The target is a DUF4936 domain-containing protein from unclassified Burkholderiales, possibly a single domain of it: MFIYFRLTGSRATEALQRLGAMQADLRARHPGLTARLLARTDSQDSTEPTWMEVYEHAHGLSEAFLADLRAAVQALPAGLIGPRHTESFAEFRLPTGHAT

The starting binder is an antibody Fv: VH: EVQLVESGPALVKPTQTLTLTCSFSGFSLSDPGISISWIRQPPGKALEWLALIFYYSSKDYITYSSSLKTRLTISKDTSKSQVVLTMTNMDPVDTATYYCARTFFDENQNTNILELWGRGTLVTVSS VL: QPVLTQPPSASGTPGQRVTISCSGSSSNIGRFGVSWYQQVPGTAPKLLIYGNDKRPSGVPDRFSGSKSATSASLAISGLQSEDEADYYCAAFDDSLDSAAVFGGGTKLTVL

A model of the two together, with the target as the first chain:
């Protein structure tokens, strides 16, 4: 699951601390969860940067995780991040022609 | 079936403390992402948000209207499926219908949505 | 004064399309999603639109929402007599540190 959003650049340090702590808590509550936070590198807008949350789980993202994520975002300081745009993807099984 | 019902006094004297109870069924405040809000509406006037409570990661989170924060206290009793709002130092301008509502947080739009409302209870503040 | 501004009234005849506006600022509608509530006189409000344009289950598709910049709009097509109600917009406001702010409401009359 990929979630991109914009934020006010002057709050970026606070956002990194809060979102980092949020994702650490989610990983602790949901064993096997992969959670990453990325910044868009091809943007010139330092006043409103674009970031992305990435969530993955080998068995798919559970309804329990989705509910926790919703509450975790609600618990962030008001206005810390802008609207979040969510896109869900499934990984292709790529052909393997080589020994692992 | 999901239901919310407000209860409390219909008449309160100025300076008294108002205590309202929201009794709900069909869901639990222990479920992550579930919130309860209080809203009021003075007769013939607009809606005003008062308070919100939700549970996440072994902690209760509470938000109050900034203009009323010093007068409001919200708490929950999960075992009774109840949320209680207390408002101190009541004044005739606080006469309103008081609603509790189940709140859904849209984590994409970063906004709270009042998904399901109770019937409301009219509280009159008069000597 | 309400943070979100709505016309105090609107009217239409059955079958017409009516729109209700909600004007805000960059601290609310400009950054956060808009919801709309219908309140029939003497009843509790009911959720009509959320996330700017989404309808919950049981809301007819003749109700639609939209947002542009710092303004939102509720449209009612095929107007019916039961649509006579008060309509409120709502959004989060970053400057007020409030979980929600409401518009002043619009009384819709079906003629």

The site centers on a target helix, A67 to A75, and the loop that follows it. The heavy chain lies along the helix and reaches R84 and T86, while the light chain meets A78 and G79. Binder residues carry H: or L:, target residues have no prefix, and numbering is sequential along each chain. All structures and binding outcomes here are computed estimates, and none has been measured.

Tighter or looser binding after H:P32K and L:F32I?

Prediction: Tighter. In CDR-H1, proline packs only against A67. Lysine keeps that contact, reaches A71 and forms a salt bridge with D68. In CDR-L1, isoleucine gives up phenylalanine's contact with G79. Meanwhile H:S57 gains a hydrogen bond to R29 and H:Y56 loses one to D25. The charge pair is a plausible source of the gain, though neither change is isolated. This variant becomes the current lead.

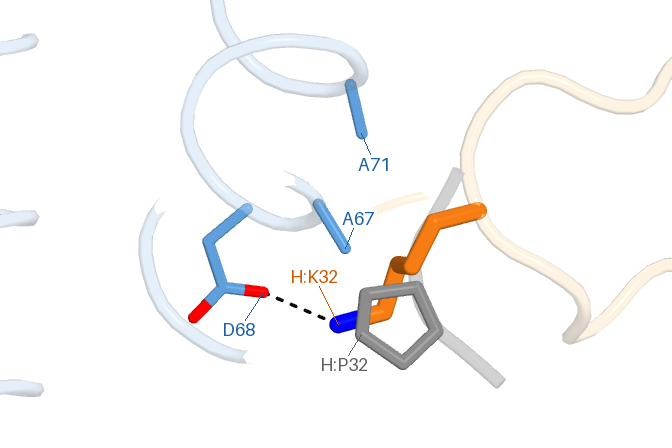
H:P32K beside A67, D68 and A71, with the old side chain gray, the new one orange and target residues blue. Dashes in these pictures mark polar contacts in a single prediction; only those that persist from model to model count as bonds in the text.

Do H:F54L, H:S57V and H:Y61F compromise recognition of the target?

Prediction: Yes, severely, and no reliable pose emerges. In the current lead's CDR-H2, H:F54 covers Q74 and A75, H:Y61 rests on A75, and H:S57 bonds to R29. Leucine offers less flat surface and valine has no hydroxyl, either of which could matter.

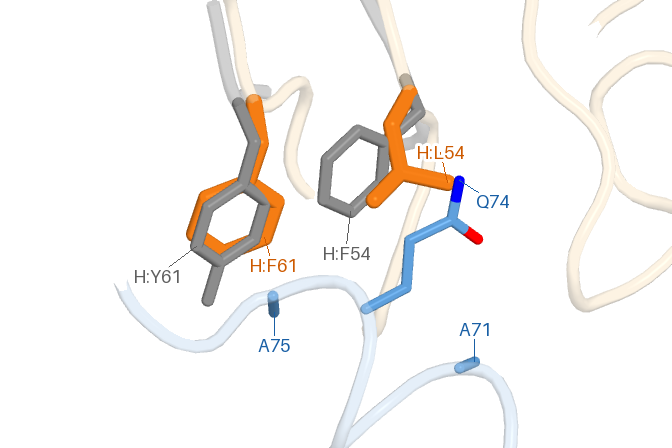
H:F54L and H:Y61F with A71, Q74 and A75.

Is this binder improved by H:F105Y, H:E107L and H:N110G?

Prediction: It appears not; binding worsens greatly, leaving the pose uncertain. These CDR-H3 positions supply packing on R70, V73 and Q74 (H:F105), a salt bridge to R70 (H:E107) and hydrogen bonding to the I81 and G82 backbone (H:N110). Leucine cannot pair with a charge, and glycine has no side chain to offer.

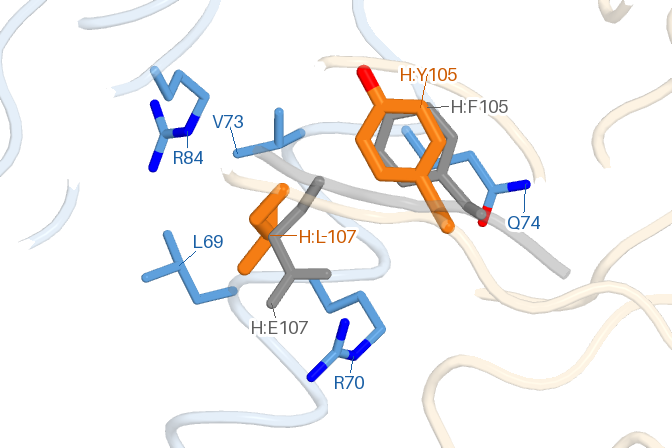
H:E107L and H:F105Y with R70, V73, Q74 and R84.

Tighter or looser binding after H:N110Q, L:I32F and L:F92V?

Prediction: Tighter. The restored L:F32 packs on G79, where the lack of a side chain lets a ring approach closely, and L:R31 now packs there too and bonds to its backbone. H:Q110 trades asparagine's hydrogen bonding for glancing contact, and H:N112 loses its bond to Q74. In CDR-L3, neither L:F92 nor L:V92 holds a steady contact. A better fit around G79 may explain the gain, and all three changes carry forward.

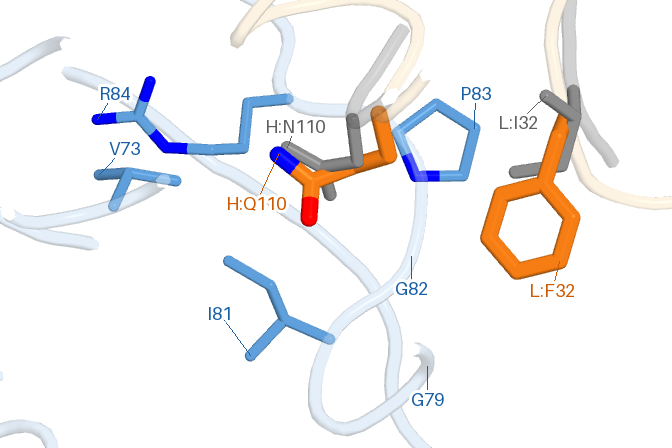
H:N110Q and L:I32F with G79, I81, G82 and P83.

Do H:K32I and H:F105I compromise recognition of the target?

Prediction: Yes, badly, with no dependable placement. H:K32 pairs with D68, despite lying near the like charge of R29, and H:F105 packs on V73 and Q74. Isoleucine supplies neither the charge nor the broad ring.

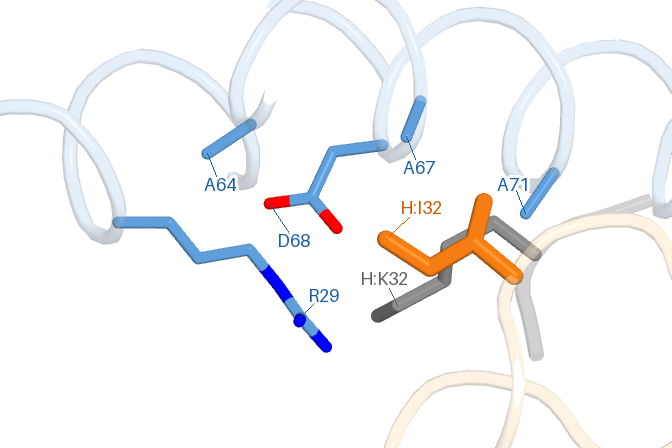
H:K32I, overlaid on the earlier pose, with R29, A67, D68 and A71.

Is this binder improved by H:G33W, H:Y56Q and H:S57E?

Prediction: It appears not; binding is far weaker and the pose unresolved. H:G33 skims R70, A71 and Q74, so tryptophan may crowd the helix. Glutamine removes the ring lying on A71 and A72. Glutamate could in principle pair with R29, serine's partner, but the combination shows no such benefit.

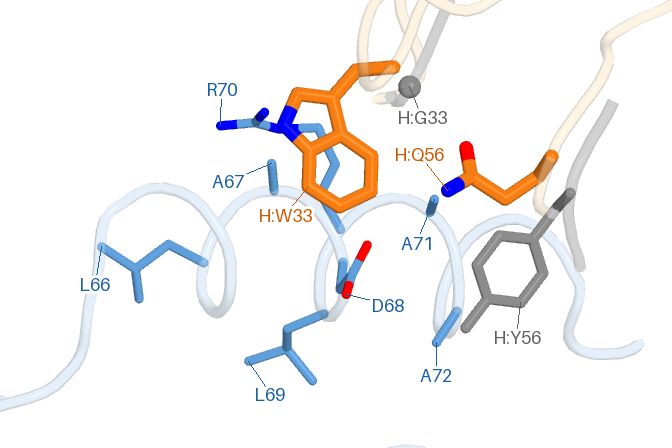
H:Y56Q and H:G33W, overlaid on the earlier pose, with the target stretch L66 to A72.

Tighter or looser binding after H:K32Y and H:Y56M?

Prediction: Much looser, without a trustworthy pose. Tyrosine cannot reproduce lysine's salt bridge to D68, and flexible methionine may cover A71 and A72 less well than the ring of H:Y56.

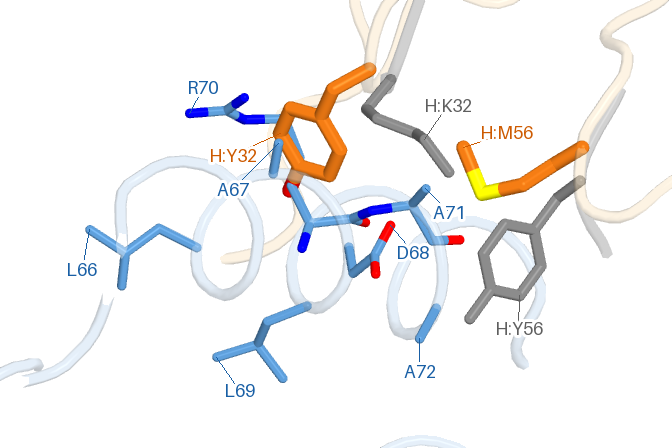
H:Y56M and H:K32Y, overlaid on the earlier pose, with A67, D68, A71 and A72.

Do H:Y56D and H:F105V compromise recognition of the target?

Prediction: Yes, heavily, and the complex is poorly defined. Aspartate brings a negative charge to the alanines under H:Y56, near acidic D25 and D68. Valine is probably too short to span V73 and Q74 as H:F105 does.

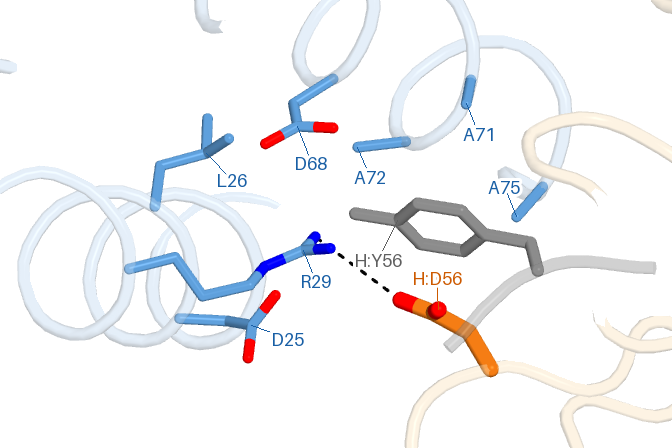
H:Y56D with D25, D68, A71 and A72.

Is this binder improved by H:K32P, H:F54L and H:N108S?

Prediction: It appears not; binding drops sharply, with no credible pose. Returning to proline removes the charge facing D68, and leucine again replaces the ring on Q74 and A75. Serine could keep the backbone-to-backbone bond between H:N108 and R84, but may fall short of asparagine's other partner, T86.

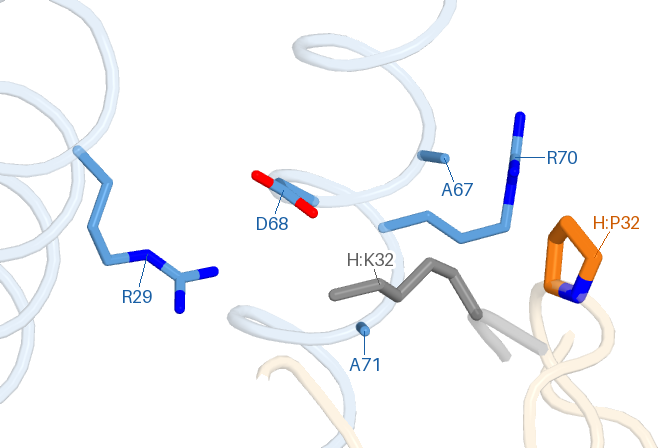
H:K32P with A67, D68, R70 and A71.

Tighter or looser binding after H:S35Q and H:F54N?

Prediction: Far looser, and the binder finds no convincing position. H:S35 only grazes Q74, so a longer side chain may not fit. Small, polar asparagine is probably a poor substitute for phenylalanine against Q74 and A75.

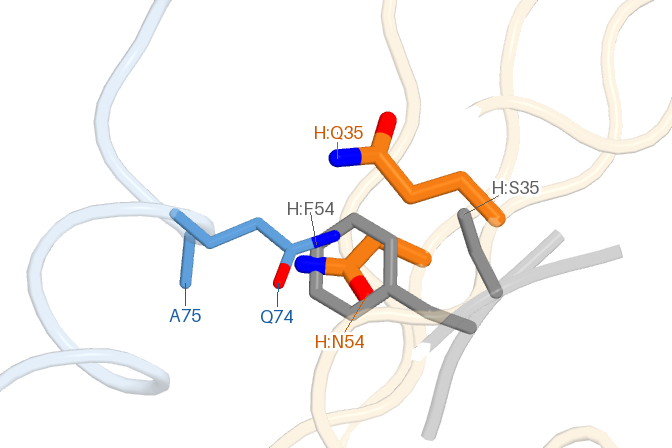
H:F54N and H:S35Q with Q74 and A75.

Do H:S35A, H:F105V and H:N108D compromise recognition of the target?

Prediction: Yes, greatly, leaving no reliable model. Alanine alters a marginal contact with Q74, and aspartate removes asparagine's side-chain hydrogen-bond donor near T86. H:F105V also appears in an earlier large loss, which makes the missing ring a suspect without proving it responsible.

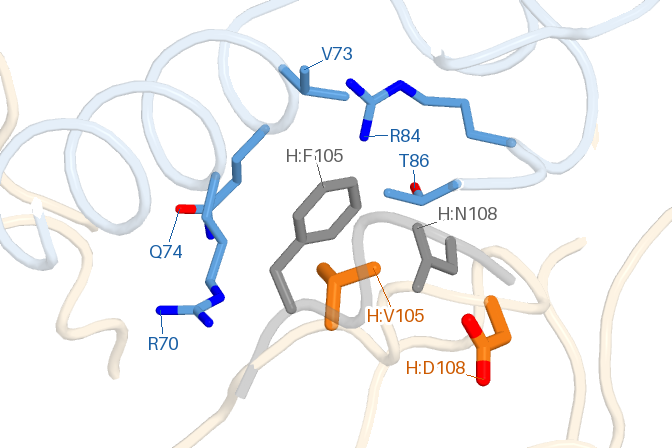
H:F105V and H:N108D, overlaid on the earlier pose, with V73, Q74, R84 and T86.

Is this binder improved by H:I34K and L:R31M?

Prediction: It appears not; binding is about the same. H:I34 merely brushes Q74, and lysine makes no lasting contact. Methionine loses arginine's bond to the G79 backbone, and H:S57 lets go of R29. Possibly in compensation, H:Y56 gains contacts with D25 and D68, and L:F32 with A78. The current lead stays.

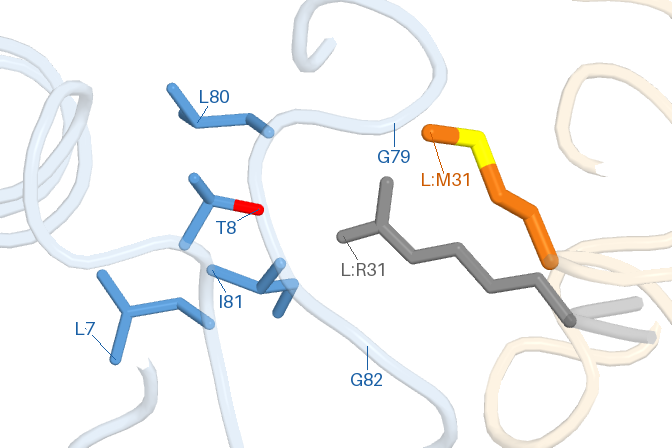
L:R31M with L7, T8, G79 and G82.

Tighter or looser binding after H:N112Y, L:D94S and L:A99P?

Prediction: Much tighter. H:Y112 in CDR-H3 and L:P99 in CDR-L3 both pack on A78, where their predecessors have no steady contact. L:S94 keeps aspartate's contact with G79 and adds a backbone hydrogen bond to R11. Along the helix, H:Y56 gains a bond to the D68 backbone, while H:K32 leaves A67, D68 and A71 for the like-charged R70, so its salt bridge seems dispensable here. Enclosing nonpolar A78 plausibly helps, but the credit is shared. This becomes the current lead.

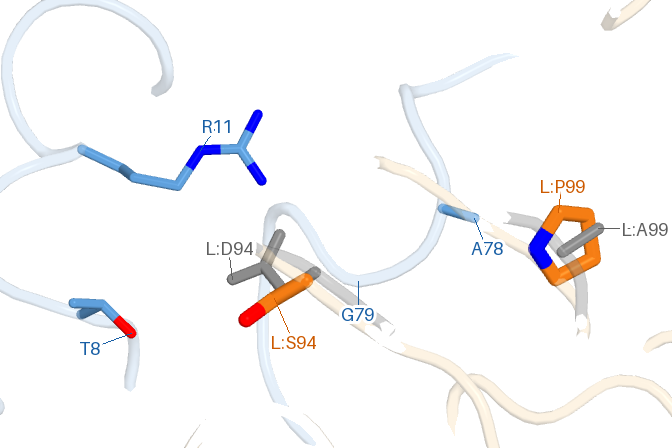
L:D94S and L:A99P, with the old binder overlaid on the new pose, beside T8, R11, A78 and G79.

Do H:G33Y, H:F54I and H:E107R compromise recognition of the target?

Prediction: Yes, severely. H:E107 forms salt bridges with R70 and R84; arginine loses both and sets a positive charge against R70. H:I54 keeps Q74 but loses A75. H:Y33 adds packing on R70, which apparently cannot offset the likely repulsion and lost coverage.

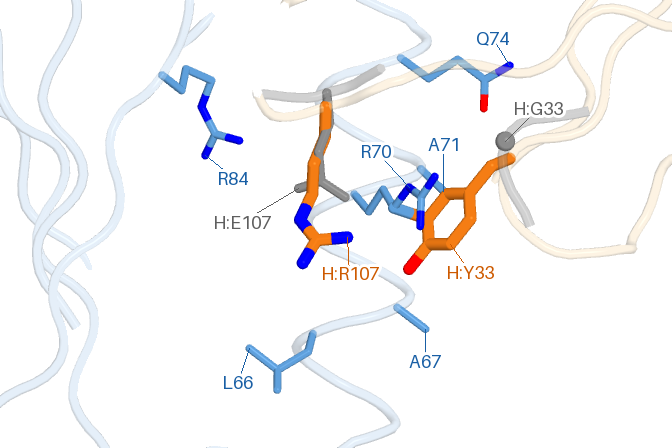
H:E107R and H:G33Y with R70, Q74 and R84.

Is this binder improved by H:F105L and L:R31P?

Prediction: It appears not; binding worsens. Leucine still packs on V73 and Q74. The clearer loss is L:R31, which in the current lead packs against L7, T8, E48 and G82, hydrogen-bonds to T8 and pairs with E48. Proline only brushes P83. Arginine may matter more now that it has these partners than when methionine replaced it, although neither step isolates it.

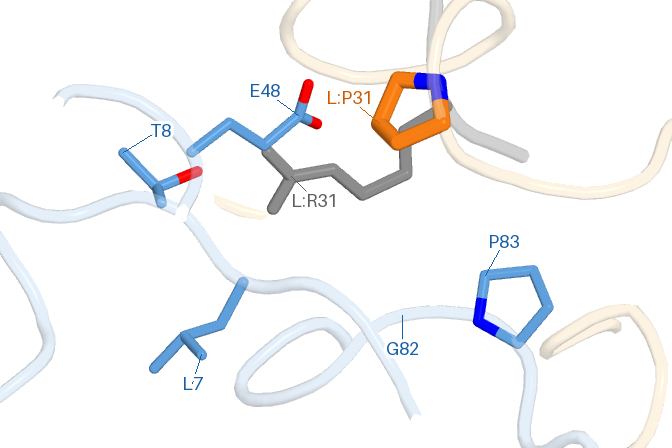
L:R31P with L7, T8, E48, G82 and P83.

The best design overall, predicted to bind far better than the start and with a confidently modelled interface, carries H:P32K, H:N110Q, H:N112Y, L:F92V, L:D94S and L:A99P: VH: EVQLVESGPALVKPTQTLTLTCSFSGFSLSDKGISISWIRQPPGKALEWLALIFYYSSKDYITYSSSLKTRLTISKDTSKSQVVLTMTNMDPVDTATYYCARTFFDENQQTYILELWGRGTLVTVSS VL: QPVLTQPPSASGTPGQRVTISCSGSSSNIGRFGVSWYQQVPGTAPKLLIYGNDKRPSGVPDRFSGSKSATSASLAISGLQSEDEADYYCAAVDSSLDSPAVFGGGTKLTVL

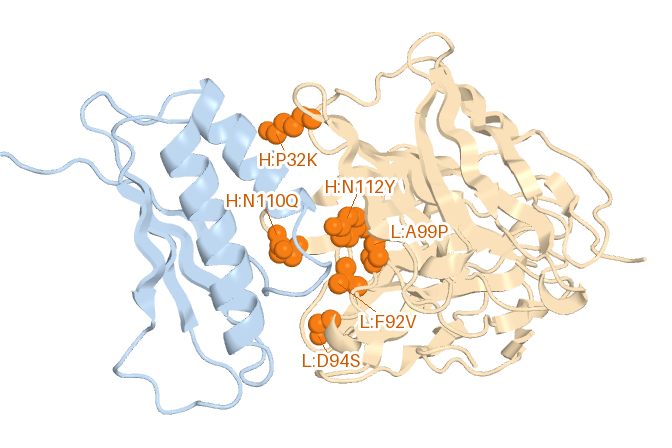
The whole final complex, with the target pale blue, the binder pale orange and side chains that differ from the start as orange spheres.

Against this target, the predictions favor aromatic side chains along the helix: H:F54 and H:Y61 at A75, H:Y56 at A67, D68 and A71, and H:F105 at V73 and Q74. They favor acidic H:E107 facing R70 and R84, with H:N108 pairing backbone to backbone with R84. On the loop they favor close packing, with H:Y112 and L:P99 around A78, small L:S94 at G79, and L:F32 and H:Q110 covering G79 to P83 between them. Basic L:R31 suits E48, and acidic L:D97 pairs with R11.

The predictions argue against removing the rings at H:54, H:56 and H:105, adding bulk at H:33, reversing the charge at H:107 or putting proline at L:31. Every step combines changes, so these preferences are inferences from the pattern as a whole.